# Side-chain swaps in an antibody Fv against a DUF4259 domain-containing protein

Target, a DUF4259 domain-containing protein from Bacillales (possibly a single domain of it): MGSWGKASLESDEGLDVLEALIKYVVDRESVKLKDLITHYRELGLLSEDPEEEDYLYDNTAIALAEIVCAYIENGKTKYEELSGLKEIVWETEELLELKQLVQQVLDNKGGERELYELREDDSDWMKHMENVIRILSKRI

Starting Fv: VH: QVQLVQSGAEVKKPGASVKVSCKAFGYGSNKGTIHWVRQAPGQGLEWVGWIIMRPGIRRYAQKFQGRVTMTRDTSISTAYMELSRLRSDDTAVYYCARSEPDNRNIMDSWGQGTMVTVSS VL: DIQMTQSPSSVSASVGDRVTIACQASQYIRNKLNWYQQRPGKAPQLLIYKASNLHSGVPSRFSGSGSGTDFTLTINSLQPEDFATYYCQQGKREPLTFGGGTKLEIK

The predicted pose of the binder on its target:
């Protein structure tokens, strides 16, 4: 697994999530978070069982949360390929779902999360995860 | 519900390559994950790797890294496994097996197997 | 890597018997354990997923139990079609790994 920073978007798995989003939103200025979550599940990058401990599902949840956080704080991401996407529309319940998916990784829910085991000694990663949760919580 | 049909048996010499196909039929056949699992004569099952059909993301067991390539063509719901630099201990039946998108590590449908024989 | 150890490697039984097959993981895998049946000359077929769930179409005489590292496949009232090789497989971590198999033979 290739990774070059604390964010899930700074990994091979995170870039796969980003590429999928870029393809999904081509010619769209607005998308619903509900539809993005469904799309990632249909791609096999996210599970319908939120307690699945799989490394790929966990990275997808965090990468999507990182993107949503960028829209919450800045109305955009730093990625030029997403410059046409002006907004992500969400209901509170979907933000809660996404927050729970991120929180369960930070909490090592189930006790066997591979991503947590890989990162648990990385204090920068821990702070990043807490920050993602904090930003999502601003709109809940 | 998804049925998998594999390409026919192959006989190869050491050092050659083989490419096995796995075509999926049925509802949702262009989604989910295709695993490749091999079985040497009289032996057990050995996982080679997987490919997710729609995004094409792939992972290989470390012992095959550098010798195996997994690809797919979603328009015909077909996955491929190519194994290079063959040697006699690669002789096995190669199975493809499918998992639903949200249960990647449960192989709920299997192809009939493709015998690959590597001999001088 | 997570190693899967099956026992026994073979068992002889009669139609109508109850047979129990054990599978042990070298690491904790919670319930991420699947069972497959392979009849002679055929591909494996899924029997049990996540330790105890019967796959669609599998007869109720098959059951699975266990969690953590120790798992059991039980076949009640053996039928002629049950004489096959059985494999456990862990689905927690890559590389996905199988037990060595248990050959169930007619006595």
């Amino acid at each position: 697994m290739g990774s070059w920073g604390k964010a899930s978007l700074e990994s091979d798995e995170g870039l796969d999530v980003l590429e999928a989003l870029i393809k999904y939103v081509v010619d769209r200025e607005s998308v619903k978070l509900k539809d993005l979550i469904t799309h990632y599940r249909e791609l096999g990058l996210l599970s319908e069982d939120p307690e699945e401990e799989d490394y790929l599902y966990d990275n997808t949840a965090i990468a999507l949360a990182e993107i949503v956080c960028a829209y919450i704080e800045n109305g955009k991401t730093k990625y030029e390929e997403l410059s046409g996407l002006k907004e992500i529309v969400w209901e509170t319940e979907e933000l809660l779902e996404l927050k729970q998916l991120v929180q369960q990784v930070l909490d090592n829910k189930g006790g066997e999360r591979e991503l947590y085991e890989l990162r648990e000694d990385d204090s920068d990663w821990m702070k990043h995860m807490e920050n993602v949760i904090r930003i999502l919580s601003k709109r809940i | 519900q998804v049925q998998l049909v594999q390409s026919g048996a192959e006989v190869k010499k050491p050092g050659a390559s083989v490419k096995v196909s796995c075509k999926a039929f049925g509802y949702g056949s262009n989604k989910g994950t295709i695993h490749w699992v091999r079985q040497a004569p009289g032996q057990g099952l050995e996982w080679v790797g997987w490919i997710i059909m729609r995004p094409g993301i792939r992972r290989y067991a470390q012992k095959f890294q550098g010798r195996v390539t997994m690809t797919r063509d979603t328009s015909i719901s077909t996955a491929y496994m190519e194994l290079s630099r063959l040697r006699s201990d690669d002789t096995a039946v190669y199975y493809c097996a499918r998992s639903e998108p949200d249960n990647r590590n449960i192989m709920d449908s299997w192809g009939q197997g493709t015998m690959v024989t590597v001999s001088s | 890597d997570i190693q899967m150890t099956q026992s026994p490697s073979s068992v002889s039984a009669s139609v109508g018997d109850r047979v129990t097959i054990a599978c042990q993981a070298s690491q904790y895998i919670r319930n991420k354990l699947n069972w497959y049946q392979q009849r002679p000359g055929k591909a494996p077929q899924l029997l049990i997923y996540k330790a105890s769930n019967l796959h669609s179409g599998v007869p109720s005489r098959f059951s699975g139990s266990g969690s953590g590292t120790d798992f059991t496949l039980t076949i009640n009232s053996l039928q002629p079609e049950d004489f096959a090789t059985y494999y456990c497989q862990q689905g927690k971590r890559e590389p996905l790994t199988f037990g060595g198999g248990t050959k169930l033979e007619i006595k």

Residues are numbered sequentially along each chain, not by an antibody scheme. The site is strongly acidic and comprises target E13 and D16, the stretch from L43 to Y57, and a patch from E112 to E117. Target L43, L45, L56 and Y57 supply nonpolar surface among the carboxylates.

All structures and binding outcomes here are computed predictions, not experimental measurements. Each round is compared with the reference, the best design up to that point.

## Round 1: heavy-chain I57→R/R104→N

Heavy-chain I57 in CDR-H2 rests against target D16 and L45, while R104 in CDR-H3 forms a salt bridge with target D54 and lies against L56. With both swaps in place, the Fv is predicted to bind far worse, and the starting design remains the reference. The variant has no reliable docked position, and this round cannot apportion the loss between the swaps.

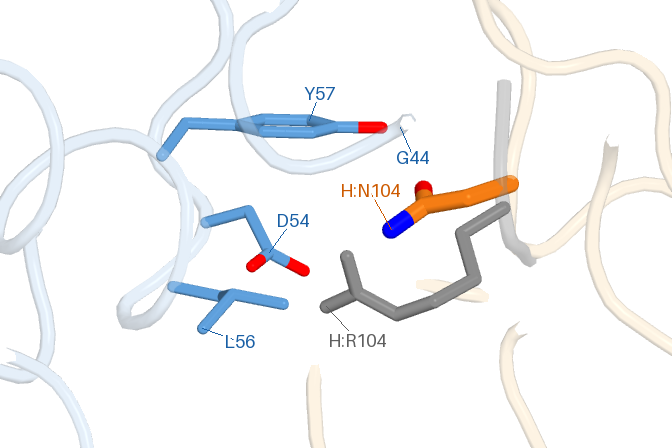
Heavy-chain R104→N overlaid on the reference pose, with the old side chain gray, the new one orange, and target G44, D54, L56 and Y57 blue. Dashes in these pictures mark polar contacts in a single prediction; only those that persist from model to model count as bonds in the text.

## Round 2: heavy-chain R59→H/light-chain R93→K

Heavy-chain R59 in CDR-H2 pairs with target E13, and light-chain R93 in CDR-L3 pairs with target E114 and E117. The modelled interface after these swaps is far less stable, so neither is kept. No dependable pose emerges. Histidine is mostly neutral and lysine lacks arginine's broad hydrogen-bonding group, so either swap could disrupt salt bridges.

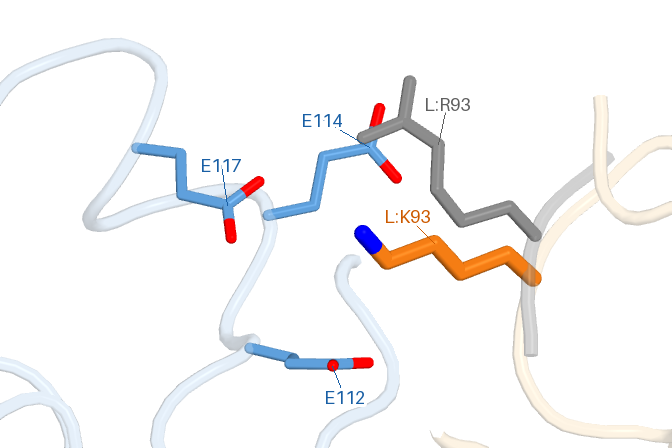
Light-chain R93→K with target E112, E114 and E117.

## Round 3: heavy-chain R104→N

Heavy-chain R104, the partner of target D54 and L56, now changes alone. With asparagine, the Fv is expected to hold the target far less firmly, and the reference stands. The variant cannot be placed with confidence. This swap suffices for a large loss, probably because a short, neutral amide cannot replace the salt bridge.

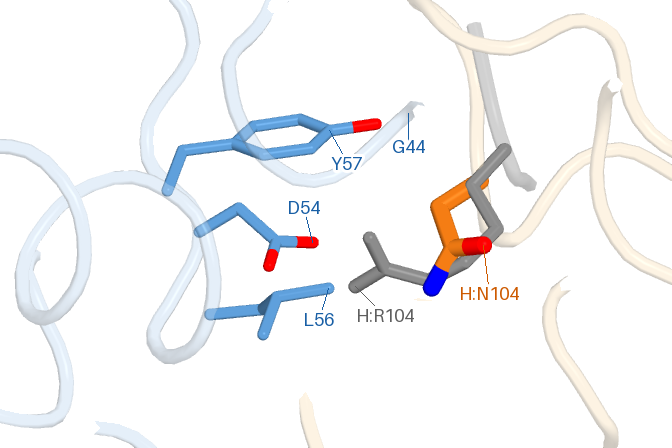
Heavy-chain R104→N with target G44, D54, L56 and Y57.

## Round 4: light-chain I29→M

Light-chain I29 in CDR-L1 makes no consistent contact with the target. With methionine, the computed complex seems more tightly bound, and the variant becomes the reference. M29 also lacks a steady contact, but light-chain K32 switches its salt bridge from target E52 to E53. The benefit may be indirect, arising from how the loop sits.

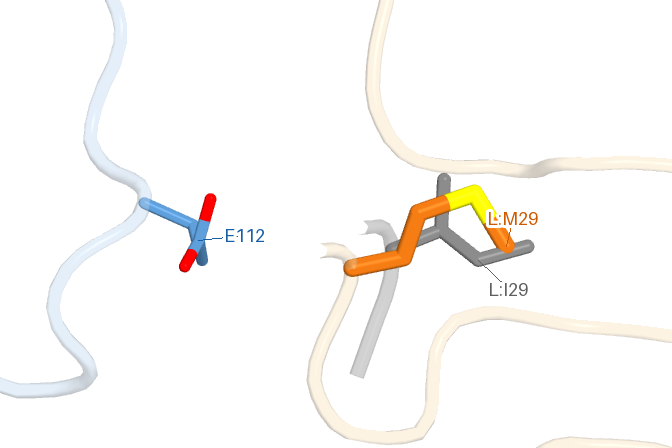
Light-chain I29→M with target E112.

## Round 5: heavy-chain R104→L

In this reference, heavy-chain R104 pairs with target D54, hydrogen-bonds to the G44 backbone and lies against L56 and Y57. Its own backbone also bonds to target Y57. Given leucine, predicted binding drops sharply, and arginine stays. The pose is uncertain, but nonpolar bulk apparently cannot substitute for the charge and hydrogen bonding.

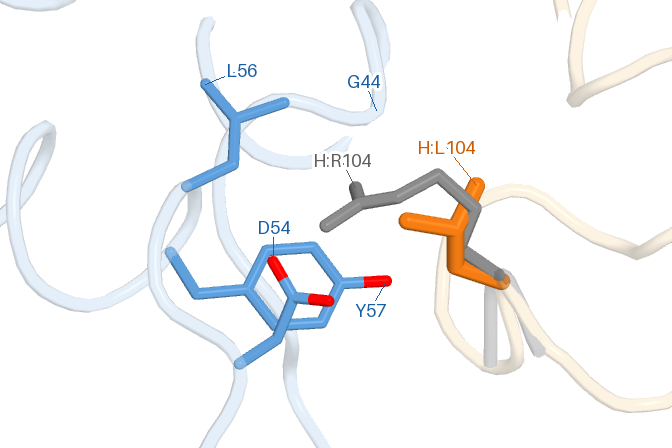
Heavy-chain R104→L overlaid on the reference pose, with target G44, D54, L56 and Y57.

## Round 6: heavy-chain P101→E

Heavy-chain P101 in CDR-H3 hydrogen-bonds through its backbone to target Y57. With glutamate in place, the Fv is predicted to bind far worse, and the swap is dropped. No trustworthy pose is available. Losing proline may loosen the loop, and the acidic site may repel the added negative charge.

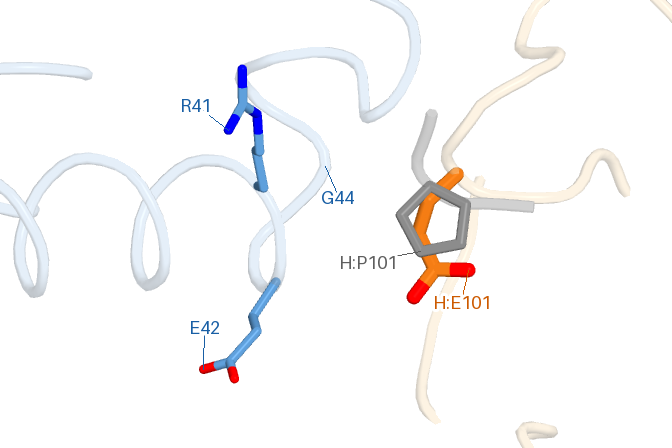
Heavy-chain P101→E with target R41, E42 and G44.

## Round 7: light-chain Y28→W

Light-chain Y28 in CDR-L1 leans on target E112. The modelled interface after the swap is less stable, so tyrosine remains. W28 makes a hydrogen bond to target E112, but light-chain R93 loses its bond to that residue's backbone. The larger ring may disturb a neighbouring interaction worth more than the one it adds.

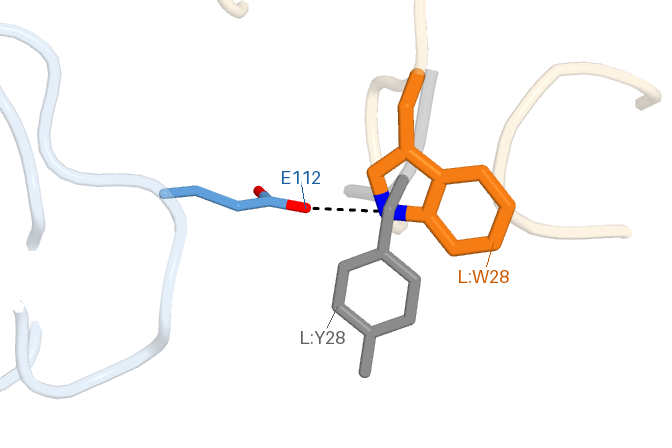
Light-chain Y28→W with target E112.

## Round 8: light-chain R93→Y

Light-chain R93 bonds to the backbone of target E112, lies along E114, and forms salt bridges with E114 and E117. With tyrosine, the Fv is expected to hold the target far less firmly, and the reference is unchanged. The variant's placement is unreliable. A neutral ring presumably cannot satisfy this cluster of glutamates as arginine does.

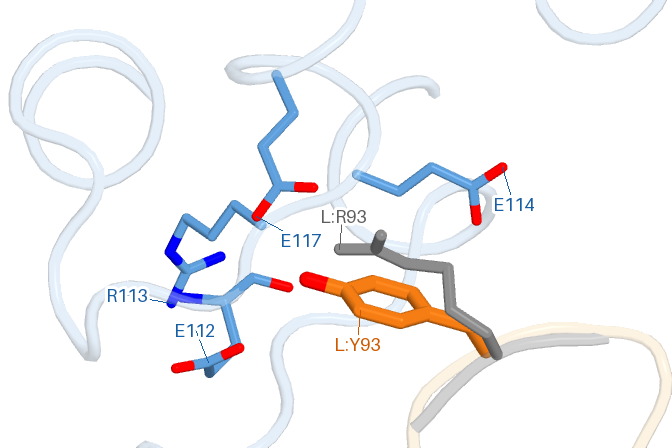
Light-chain R93→Y overlaid on the reference pose, with target E112, R113, E114 and E117.

## Round 9: heavy-chain R104→Q

Glutamine replaces the heavy-chain arginine that engages target G44, D54, L56 and Y57. The computed complex seems far more loosely bound, and R104 is retained. No well-defined pose results. Asparagine, leucine and glutamine differ in polarity and shape, yet all lack arginine's charge and reach, which suggests that the salt bridge to target D54 is central.

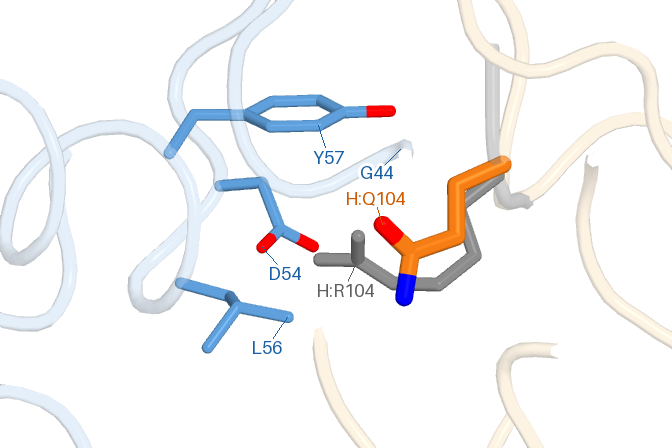
Heavy-chain R104→Q overlaid on the reference pose, with target G44, D54, L56 and Y57.

## Round 10: heavy-chain R54→L

Heavy-chain R54 in CDR-H2 sits against target L43 and forms no salt bridge. Given leucine, predicted binding rises, and the swap is carried forward. Heavy-chain L54 keeps that contact, while light-chain R30 gains a hydrogen bond to the backbone of target G110. Leucine probably suits this nonpolar spot because it covers it without drawing an unpaired charge away from water.

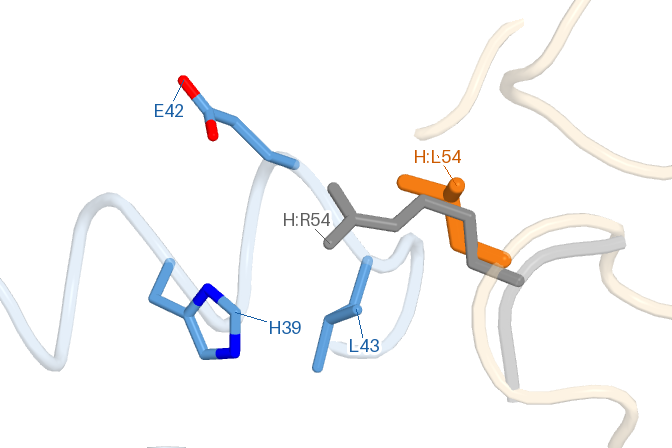
Heavy-chain R54→L with target H39, E42 and L43.

## Round 11: heavy-chain N103→H

Heavy-chain N103 in CDR-H3 engages target Y57 through a backbone hydrogen bond. With histidine in place, the Fv is predicted to bind better and becomes the reference. H103 preserves that bond, settles against target D49 and E52, and hydrogen-bonds to D49.

Nearby, heavy-chain D102 gains a backbone bond to target Y57 and loses its packing against S47. Light-chain N31 gains a bond to target E51, and light-chain K50 moves its salt bridge from target E52 to E51. The ring likely helps by reaching more of the acidic loop, though these rearrangements may contribute.

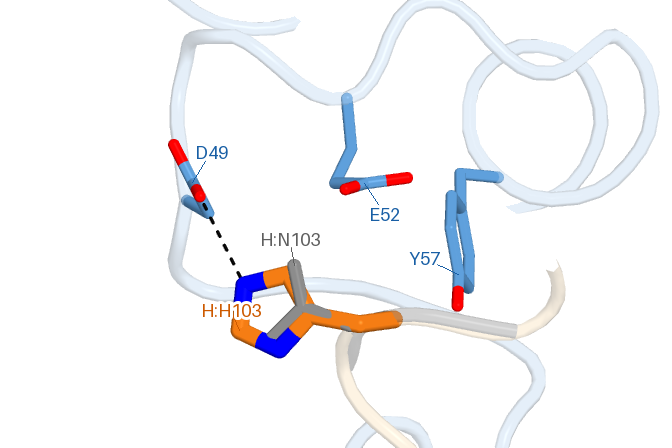
Heavy-chain N103→H with target D49, E52 and Y57.

## Round 12: light-chain M29→W/K32→Y

In CDR-L1, light-chain M29 has no steady partner, whereas K32 pairs with target E53 and bonds to the E51 backbone. The modelled interface after both swaps is more stable, and both enter the reference. Y32 lies against target E52 and hydrogen-bonds to it, while W29 only grazes target E112.

Elsewhere, light-chain R30 gains packing against target G110, and light-chain K50 returns from target E51 to E52. Light-chain Y28 loses its packing against target E112, and light-chain N31 its bond to target E51. The gain could reflect tyrosine's direct contact, reshaping of the loop by tryptophan, or both.

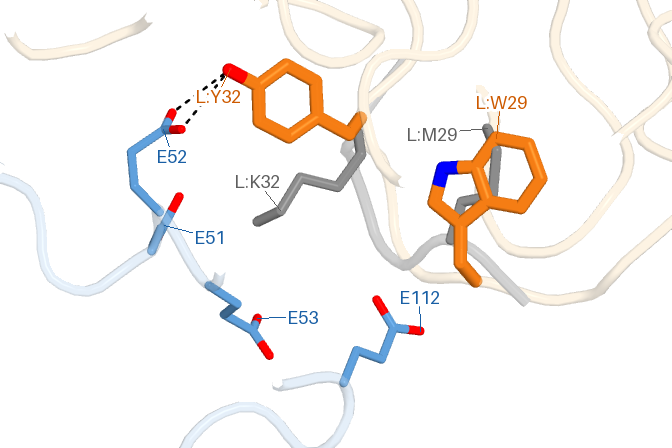
Light-chain M29→W/K32→Y with target E51, E52, E53 and E112.

## Round 13: heavy-chain K31→R

Heavy-chain K31 in CDR-H1 just brushes target E42. With arginine, the Fv is expected to hold the target about as firmly, and lysine stays. R31 makes the same marginal contact, so the choice between these cations probably matters little at the rim of the site.

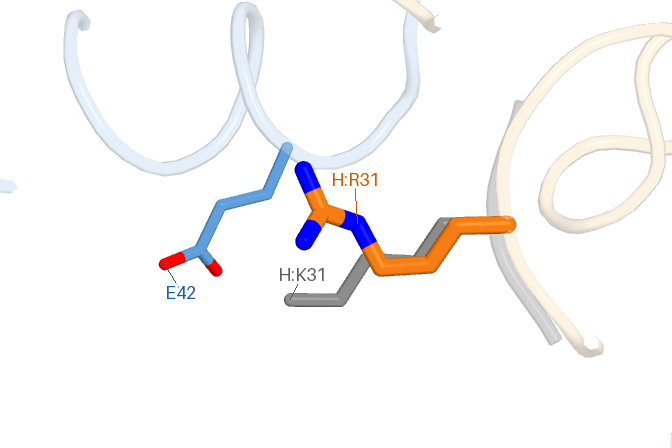
Heavy-chain K31→R with target E42.

## Round 14: heavy-chain I52→Y

Heavy-chain I52 in CDR-H2 lightly touches target L43, G44, L45 and L56. With tyrosine, the computed complex seems more loosely bound, and the swap is discarded. Y52 nevertheless bonds to the backbone of target G44 and presses against G44 and L45, while heavy-chain W50 gains contact with target L56. These added contacts do not explain the loss, although crowding by the larger ring is one possibility.

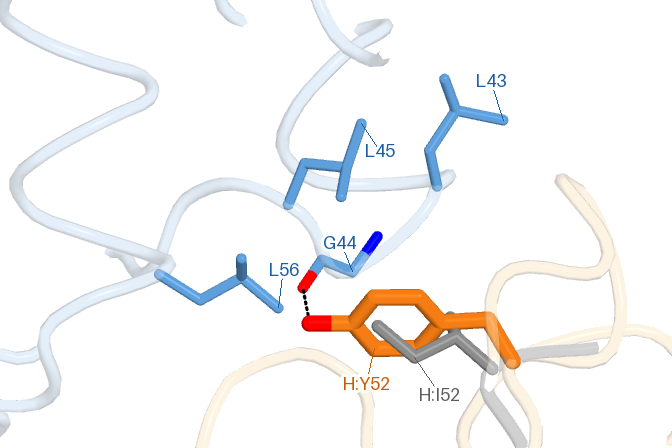
Heavy-chain I52→Y with target L43, G44, L45 and L56.

## Round 15: light-chain Y28→M

Light-chain Y28 now only skims target E112. Given methionine, predicted binding stays roughly level, and the reference keeps tyrosine. M28 is similarly peripheral, and light-chain R30 loses its packing against target G110 at no evident cost. An aromatic ring appears dispensable here in this background.

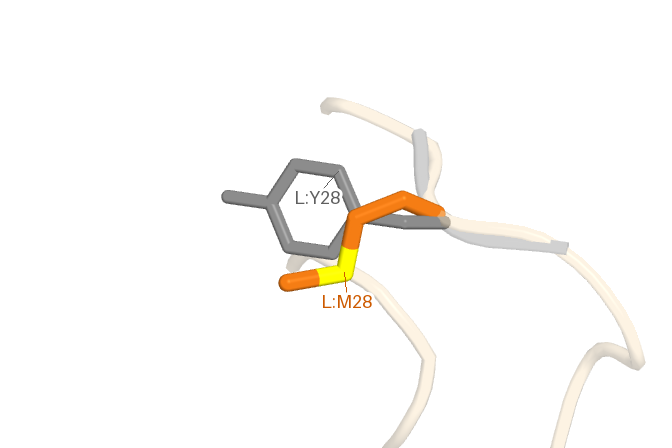
Light-chain Y28→M, with no target residue near enough to be drawn.

## Round 16: heavy-chain D102→G

Heavy-chain D102 in CDR-H3 bonds through its backbone to target S47. It also bonds to the backbone of target E48, close to that residue's like charge. With glycine in place, the Fv is predicted to bind about the same, so aspartate is retained. G102 makes backbone bonds to target S47 and Y57, and heavy-chain H103 shifts its hydrogen bond from target D49 to E52. Relief of repulsion may offset the lost bond to target E48.

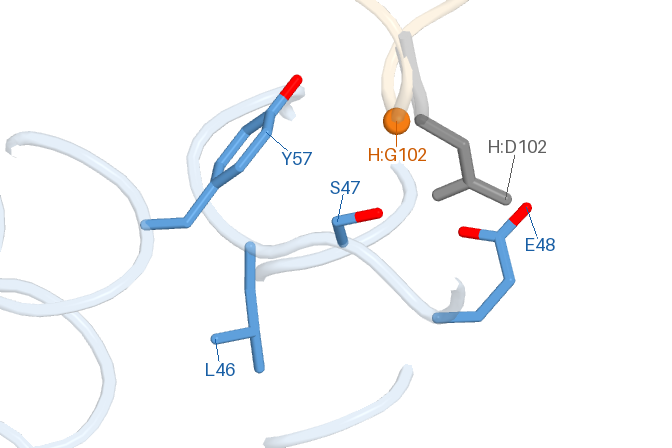
Heavy-chain D102→G with target L46, S47, E48 and Y57.

## Heavy-chain R54→L/N103→H with light-chain I29→W/K32→Y

The best design overall is the reference from round 12: VH: QVQLVQSGAEVKKPGASVKVSCKAFGYGSNKGTIHWVRQAPGQGLEWVGWIIMLPGIRRYAQKFQGRVTMTRDTSISTAYMELSRLRSDDTAVYYCARSEPDHRNIMDSWGQGTMVTVSS VL: DIQMTQSPSSVSASVGDRVTIACQASQYWRNYLNWYQQRPGKAPQLLIYKASNLHSGVPSRFSGSGSGTDFTLTINSLQPEDFATYYCQQGKREPLTFGGGTKLEIK

It is predicted to bind far better than the starting Fv, and its interface is modelled with confidence.

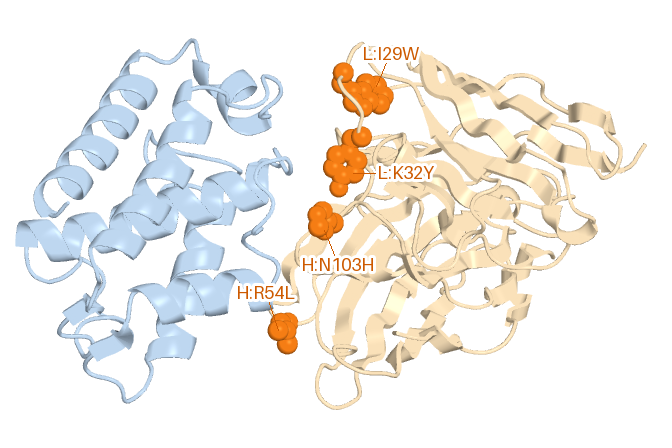
The whole final complex, with the target pale blue, the Fv pale orange, and side chains that differ from the start as orange spheres.

## What the target wants from a binder

The predictions favor long, positive side chains where they can pair with target carboxylates. The clearest cases are heavy-chain R104 at target D54 and light-chain R93 at the target E112–E117 patch. Heavy-chain R59 adds a salt bridge to target E13, light-chain R30 to target E53, and light-chain K50 to target D49 and E52, although none of these three is swapped alone.

Positive charge is not favored everywhere. Target L43 and L45 are covered by nonpolar heavy-chain L54, P55 and I57, with leucine preferred to arginine at position 54. Around target D49 and E52, the predictions favor rings that both pack and hydrogen-bond: heavy-chain H103, and light-chain Y32, which is assessed only together with W29. Heavy-chain P101 and D102 supply backbone bonds to target Y57 and S47, respectively. Heavy-chain positions 31 and 102 tolerate the swaps tried, and light-chain position 28 accepts methionine.

The predictions argue against neutral replacements for heavy-chain R104 or light-chain R93, and against glutamate in place of heavy-chain P101. They also disfavor tyrosine at heavy-chain position 52 and tryptophan at light-chain position 28, where a bulkier side chain adds a hydrogen bond yet lowers predicted binding.